# Mutations in a helical minibinder against 4-hydroxy-2-oxoheptanedioate aldolase

The starting design was a 66-residue minibinder whose two helices lay against a largely helical surface of 4-hydroxy-2-oxoheptanedioate aldolase from Actinomycetes. None of the binders was made or assayed, and all structures and binding effects were computed.

Target sequence: MTRAELRAALATGVRGTFVKLAGDEPIDLAKAAGADFVVVDLEHSQLSEEQARRAVSRATAIGLPALVRIPTVDSGLINRLLEAGAAGIQLSTLRSAAQTRALTTATRYAPDGTRSISLAHPGAGYSGVPLADYLATEREEPPLLVGQIETATTDDPLPDVVRGLDVVFLGVTDLAVSIGLGDTAAFEERVREVRAAGPLTGSWCATPEAATTAEAAGDRYVVIGSDLQFLAAALRKTLGETR

Starting design: SREELRKELEEAMKELEEAYENFDSGSPESWERLERLMGRFQTVYFLLLAAEQADDEEEEEEEEEN

Computed backbone of the complex, before any changes:
């Protein structure tokens, strides 16, 4: 599945998982299990940038779209990830319109942004395509942009904060913790505001049941667990059960 | 009902808070409980959201008929 095919599939909904473990196997296993995409995690993992680029390259090689989650807009890192074949970028803890503009600027070539141009990378077929054709394709089918809203307030009105995203992503558990567990009314109000802000909505779900209900409630971009969570659960069950 | 689901959401949030406070990283049961409670909280929330969407659609249809 290409970046363009993943973007089109958002209309009916997609399922993926976080990748927090190094190596080819988490990518290969996600593909074999029928994942539509993966999110390689540079926020809450022990992965180095090199390990993340290798995961992206492996996913690309087997036709599995990979986004990368980053905690800050770092234009150099973003460009290296996109050149390695990343289908998009997921930015955590989005608070301002300036962050979203910075993300858009870092992921687009002129005139839509300031992403530095090279053809000597996998995303351009190692100079196998004419520059004009490459740039036209990238402008027509730009990287997917996913932004996470995780705080009770933002610096700007939510519609301005999320402008230009393909998906606004909610970790509803993280948001509830941020607001304060026990303040259900504040949680419900904040979630309504985020879901009304304009982009398609996505969520992280701890379980397949939660994922099914998220999709029924209108989510189009669902991330279920992580490779680390799945392995840890299997090991606890296998080795941690009492006799 | 929506009122039952909202009450269930409140209970799910309270249980999740207790699970965090009592979390024992060395206990497989503590890990399993936390994951289950996260999933329950999320499921109840999405069910409540879907119920609110259905009620909003019904209200709009009634206004159009009047």
């Amino acid at each position: 599945m290409t970046r363009a095919e993943l973007r089109a599939a958002l209309a009916t909904g997609v399922r993926g998982t976080f990748v927090k473990l190094a190596g080819d196997e988490p990518i290969d296993l996600a593909k074999a299990a029928g994942a539509d995409f993966v999110v390689v995690d540079l926020e809450h993992s022990q992965l180095s940038e090199e390990q993340a680029r290798r995961a992206v390259s492996r996913a690309t090689a087997i036709g599995l779209p990979a986004l990368v989650r980053i905690p800050t807009v770092d234009s150099g890192l973003i460009n290296r990830l996109l050149e390695a074949g990343a289908a998009g970028i997921q930015l955590s803890t989005l608070r301002s319109a300036a962050q979203t503009r910075a993300l858009t600027t870092a992921t687009r070539y002129a005139p839509d942004g300031t992403r530095s141009i090279s053809l000597a990378h996998p995303g351009a077929g190692y100079s196998g395509v004419p520059l004009a054709d490459y740039l036209a394709t990238e402008r027509e089918e730009p990287p997917l942009l996913v932004g996470q809203i995780e705080t009770a307030t933002t610096d700007d009105p939510l519609p301005d904060v999320v402008r230009g995203l393909d998906v606004v992503f909610l970790g509803v558990t993280d948001l509830a913790v941020s607001i304060g567990l026990g303040d259900t009314a504040a949680f419900e109000e904040r979630v309504r505001e985020v879901r009304a802000a304009g982009p398609l909505t996505g969520s992280w779900c701890a379980t397949p049941e939660a994922a099914t209900t998220a999709e029924a409630a209108g989510d189009r971009y669902v991330v279920i667990g992580s490779d680390l969570q799945f392995l840890a659960a299997a090991l606890r069950k296998t080795l941690g059960e009492t006799r | 009902s929506r009122e039952e689901l909202r009450k269930e959401l409140e209970e799910a949030m309270k249980e999740l808070e207790e699970a965090y406070e009592n979390f024992d990283s060395g206990s497989p049961e503590s890990w399993e409980r936390l994951e289950r409670l996260m999933g329950r909280f999320q499921t109840v929330y999405f069910l409540l959201l879907a119920a609110e969407q259905a009620d909003d659609e019904e209200e709009e249809e009634e206004e159009e008929e009047n």

Below, positions up to 66 belong to the binder and those above 170 to the target. On the binder's first helix, R6 formed a salt bridge with target E188, while L9, E10, M13, E17 and Y20 ran past target E188, T184, L181 and V177. On the second helix, F41 and Y45 shared a hydrophobic patch around target V172 and F187, and Q42 hydrogen-bonded to T173 and the backbone of W204 and A206. Farther along, F46 covered target T213, A214 and A217, and E52 paired with R192.

Each variant was built on the best design so far, termed the reference, and compared with it.

## F41W, L48F and L49E

F41 lay against target V172, T173, A176 and F187, L48 grazed E188, and L49 rested on R195 and A217. The model indicated severely impaired binding for the triple mutation, which was discarded.

W41 kept the same partners, F48 settled against E188, and E49 formed a salt bridge with R195. On the first helix, however, L9 and E10 lost contact with target T184, and L9 with E188. The larger rings may have displaced that helix, although no single mutation could be blamed.

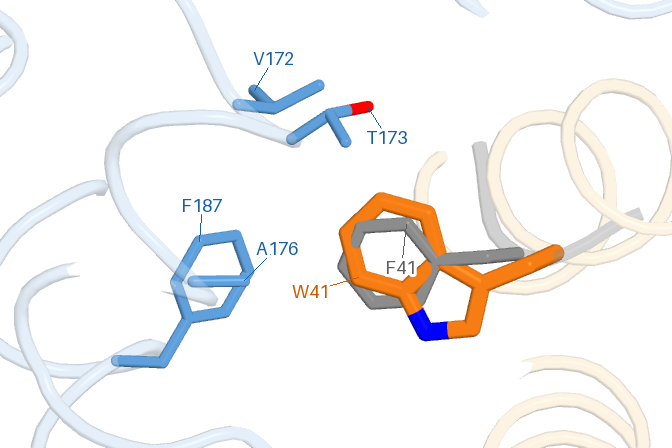
F41W beside target V172, T173, A176 and F187, with the old side chain in gray, the new one in orange and target residues in blue. Dashes in these pictures mark polar contacts in a single prediction; only those that persist from model to model count as bonds in the text.

## A50I

A50, on the second helix, had no stable contact with the target. With isoleucine in its place, predicted affinity was higher than that of the reference, and the mutation was carried forward.

I50 reached target A216 and A217. Alanines leave room for an approaching side chain, and the larger, branched isoleucine probably buried nonpolar surface that a methyl group could not reach.

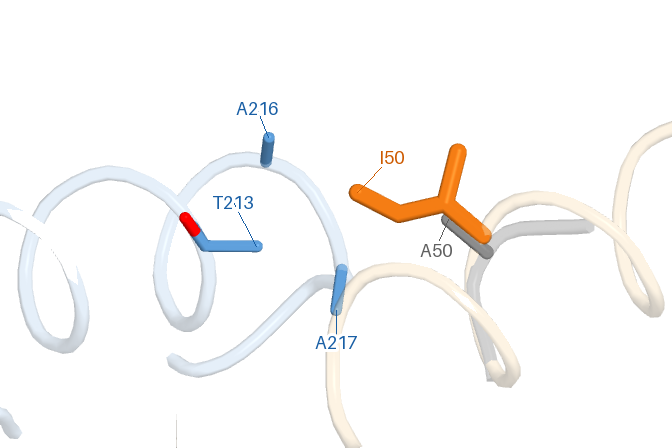
A50I with target T213, A216 and A217.

## E17A

E17, on the first helix, leaned on target L181. Assessed against the target, the alanine variant showed essentially no change in predicted affinity and was not retained. A17 still touched L181, suggesting that this nonpolar contact had no need of the carboxylate.

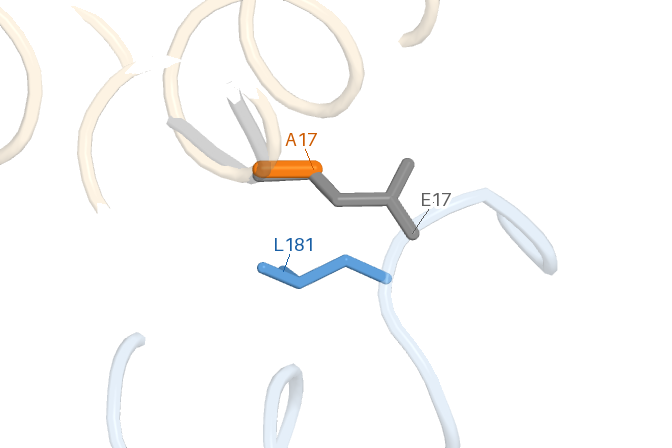
E17A next to target L181.

## E10S, M13L and E52D

In the reference, E10 touched target T184, M13 spanned L181, T184 and F187, and E52 formed a salt bridge with R192. Under these mutations, predicted affinity went down, and the reference stood.

D52 preserved the salt bridge, but S10 and L13 made only glancing contacts. Binder Y20 also lost target L181, and F41 lost A176. Branched leucine may have fitted the surface less well than long, flexible methionine, although its effect was not isolated.

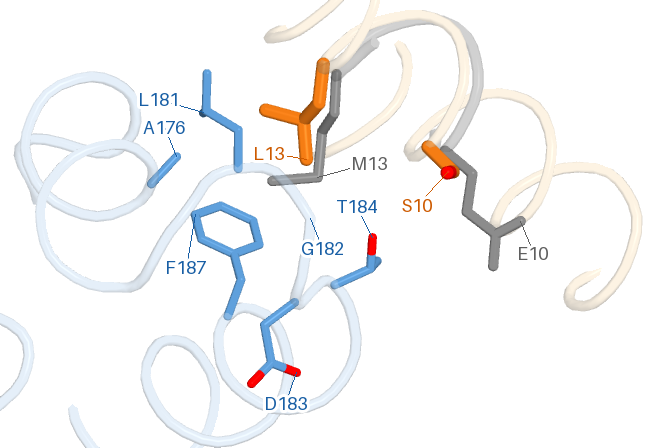
M13L and E10S among target residues including A176, L181, T184 and F187.

## Y20M, M38D and L49V

Y20 rested on target L181, M38 on W204, and L49 on R195 and A217. The combination registered as a predicted gain in affinity and became the reference, with I50 still in place.

M20 lay against V177, and V49 kept the leucine's partners. D38 hydrogen-bonded to T173 and touched A206. Elsewhere, binder Y45 gained a hydrogen bond to target R195, L9 reached F187 and F46 reached S203, while Q42 lost its bond to the W204 backbone. A carboxylate is a good partner for a threonine hydroxyl, so D38 plausibly contributed, but the gain could be assigned only to the three mutations together.

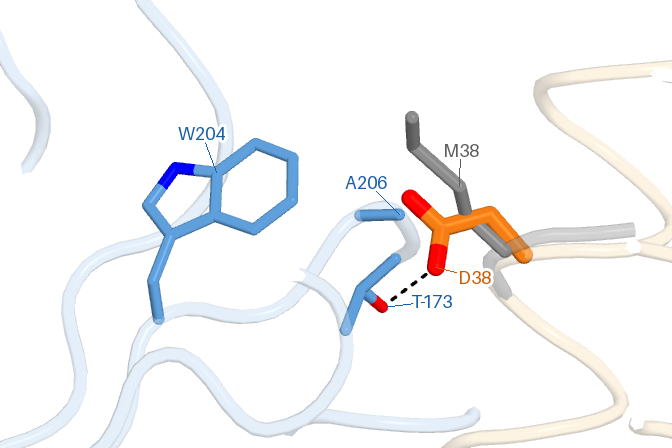
M38D with target T173, W204 and A206.

## L16I, Q42F and L48V

L16 brushed target T173, and L48 lay against E188. Q42 touched C205 and hydrogen-bonded to T173 and the A206 backbone. The prediction pointed to a large loss in affinity, and the variant was rejected.

The binder could not be placed reliably, so no new contacts could be described. Phenylalanine cannot reproduce the hydrogen bonds of glutamine and needs more room, which made Q42F a likely cause without excluding the other two mutations.

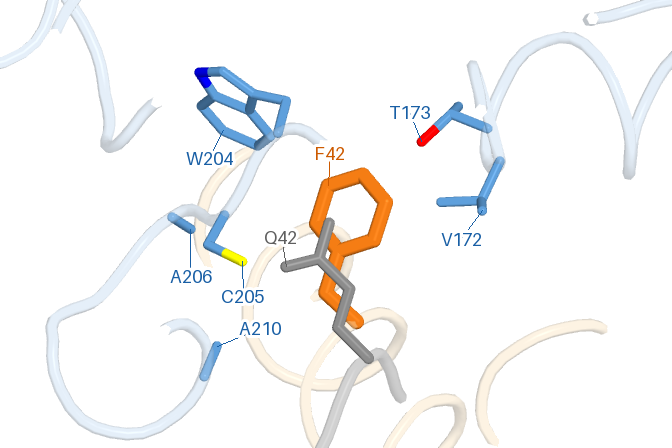
Q42F among target residues including T173, W204, C205 and A206.

## L47Q

L47, on the second helix, sat against target T213. The model returned practically unaltered binding for glutamine, and leucine was kept. Q47 only skimmed T213, so close packing at this position appeared to contribute little.

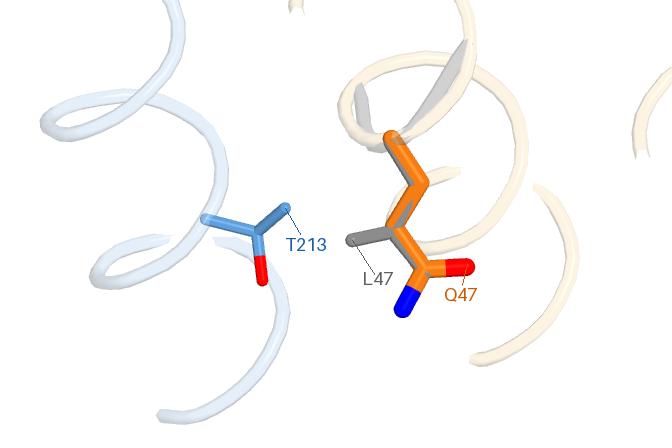
L47Q beside target T213.

## E52Q

E52 formed a salt bridge with target R192 but also lay near the negatively charged E188. Predicted affinity for the glutamine variant was similar to that of the reference, which remained in place.

Q52 retained only marginal contact with R192. Removing the charge eliminated both an attraction and a repulsion, and these may have roughly cancelled.

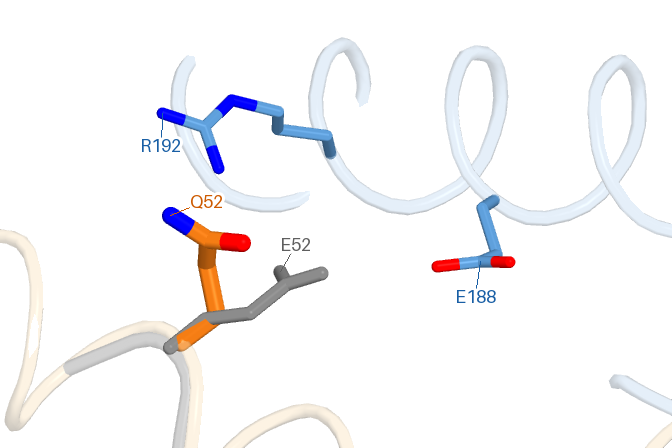
E52Q with target E188 and R192.

## E4R, E10K and L47Q

E4 made no lasting contact, whereas E10 touched target T184 and L47 touched T213. Evaluated against the target, this variant gave no appreciable change in computed affinity and was set aside.

R4 stayed off the interface, and K10 and Q47 only brushed their respective threonines. Both charge reversals seemed tolerable, perhaps because neither glutamate had formed a salt bridge with the target.

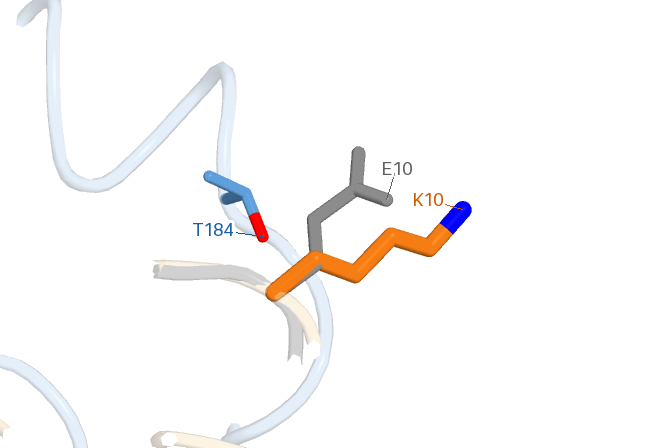
E10K next to target T184.

## R40K

R40, on the second helix, had no consistent partner on the target. Under R40K, predicted affinity held steady, and the reference was unchanged. Lysine preserved the positive charge and likewise found no partner, which probably left the interface undisturbed.

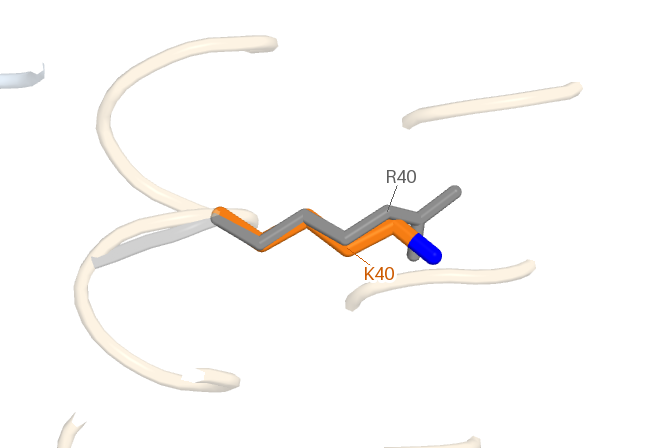
R40K, with no target residue near enough to be drawn.

## S1G, E52K and Q53R

The terminal S1 did not engage the target, E52 paired with target R192, and Q53 hydrogen-bonded to the A217 backbone. The calculation flagged a loss in affinity, and the mutations were dropped.

Neither G1 nor K52 made a stable contact, and binder L48 came away from target E188. R53 kept the backbone hydrogen bond but brought its charge close to R195. Added positive charge near the target's arginines was a plausible cause, though this variant could not apportion the effect.

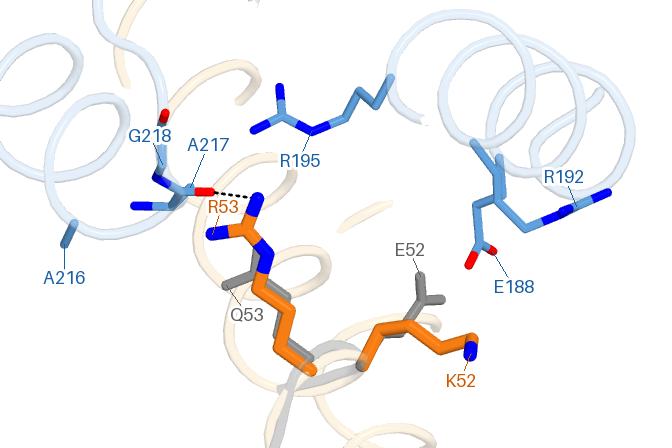
Q53R and E52K with target residues including E188, R192, R195 and A217.

## E61T

E61 lay in the acidic end of the second helix, without persistent target contact. The prediction for threonine read as no real difference in affinity, and it was not adopted. T61 also stayed clear of the target, consistent with a position outside the interface.

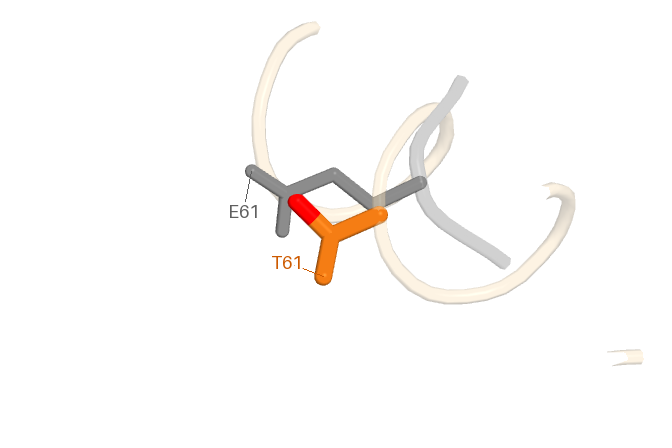
E61T, with no target residue within drawing distance.

## L48Q

L48 rested against target E188. Modelled binding was effectively unaltered by glutamine, so the reference was retained.

Q48 remained against E188 and added a hydrogen bond to it, while binder E52 no longer lay close to that like charge. The contacts did not explain the lack of benefit, although a new hydrogen bond may merely replace one made with water.

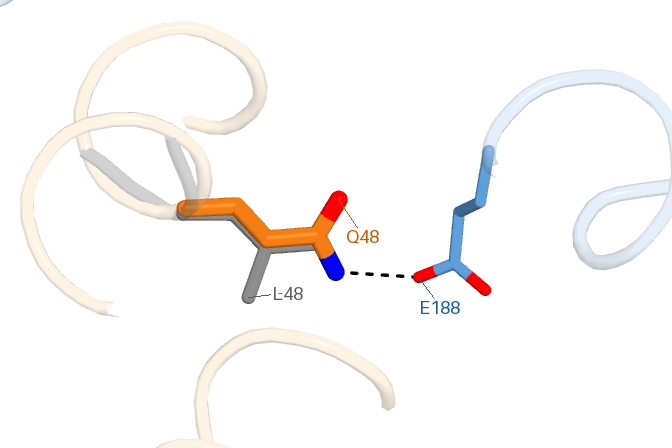
L48Q beside target E188.

## E52D

E52, paired with target R192 and close to E188, was next shortened to aspartate with no accompanying mutation. Predicted affinity was comparable to that of the reference, and glutamate stayed.

D52 kept the salt bridge and avoided the close approach to E188, with no evident advantage. This suggested that the earlier loss with E10S, M13L and E52D arose in the first helix, although the reference had since changed.

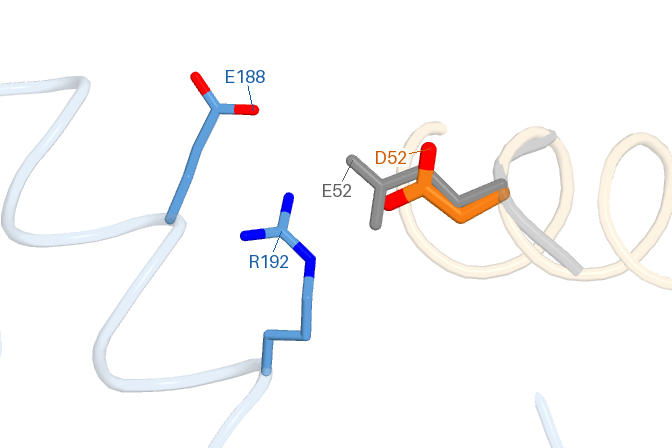
E52D with target E188 and R192.

## E52K

The same glutamate, the partner of target R192, was then replaced by lysine alone. Assessed against the target, the variant showed a loss in predicted affinity and was rejected.

K52 found no stable partner. Since glutamine had given up the salt bridge without a clear penalty, its absence was unlikely to be the whole explanation. More probably, a positive charge was unfavorable near R192.

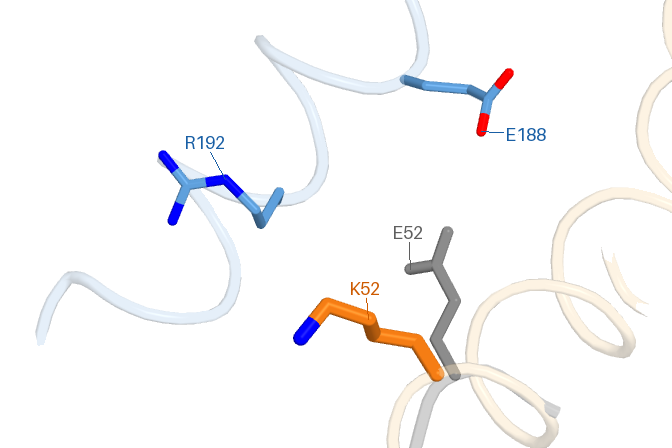
E52K with target E188 and R192.

## E17M

E17 lay against target L181. Under E17M, computed affinity stayed about level, and the mutation was not kept.

M17 touched L181, but binder M13 lost its own contact with that leucine, so one methionine may simply have stood in for the other. Together with E17A, this suggested a permissive position.

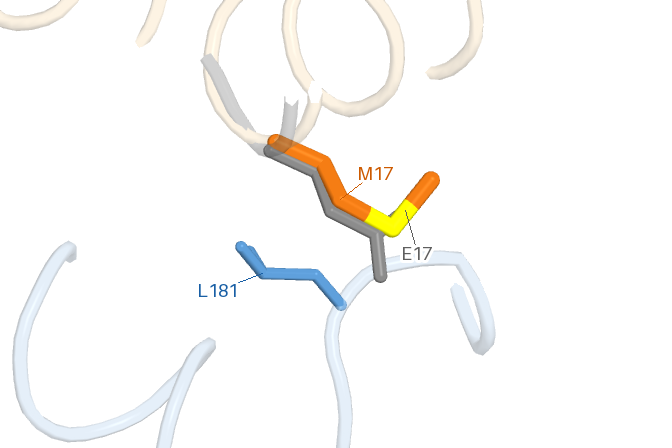
E17M next to target L181.

## D38S, Q42W and L48H

D38 and Q42 both hydrogen-bonded to target T173, Q42 also bonded to the A206 backbone, and L48 touched E188. The prediction indicated a large loss in affinity, and the reference was kept.

No dependable bound arrangement emerged. As with Q42F, an aromatic ring had replaced the glutamine amide, probably crowding the site and disrupting its hydrogen bonds. Both variants also altered position 48 and one other residue, however, so the role of Q42 remained an inference.

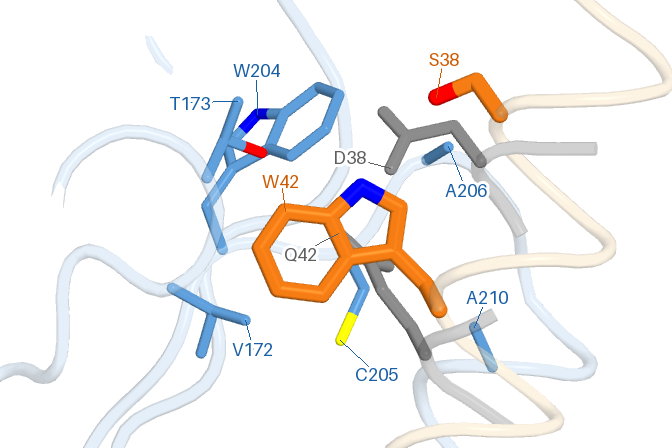
Q42W and D38S among target residues including T173, W204, C205 and A206.

## The design carrying Y20M, M38D, L49V and A50I

The best design overall combined A50I with the jointly introduced Y20M, M38D and L49V. It was predicted to bind far better than the starting design, and its interface was modelled with confidence.

Final design: SREELRKELEEAMKELEEAMENFDSGSPESWERLERLDGRFQTVYFLLVIAEQADDEEEEEEEEEN

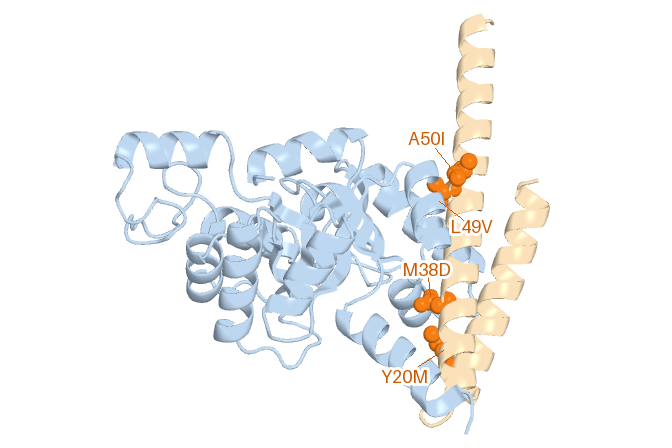
The whole final complex, with the target in pale blue, the binder in pale orange and the side chains that differ from the start as orange spheres.

The predictions favored a binder that covered the target's nonpolar patches with closely fitting side chains. Aromatic F41 and Y45 lay over target V172 and F187, and F46 over A210, T213 and A214, although none was varied on its own. On the first helix, L9 and a flexible M13 covered T184 and F187. The clearest single preference was for a larger hydrophobic residue at position 50, where isoleucine reached target A216 and A217.

Near target T173 and A206, the predictions favored hydrogen-bonding side chains: glutamine at 42, and aspartate at 38 when accompanied by M20 and V49. Position 52 accepted an acidic residue or a neutral amide, and positions 4, 10, 17, 40, 47, 48 and 61 each tolerated at least one substitution without predicted benefit. The changes to avoid were a positive charge at 52, facing target R192, and, on the less direct evidence of combined mutations, aromatic rings at 42, added bulk at 41 and 48 together with glutamate at 49, and shorter side chains at both 10 and 13.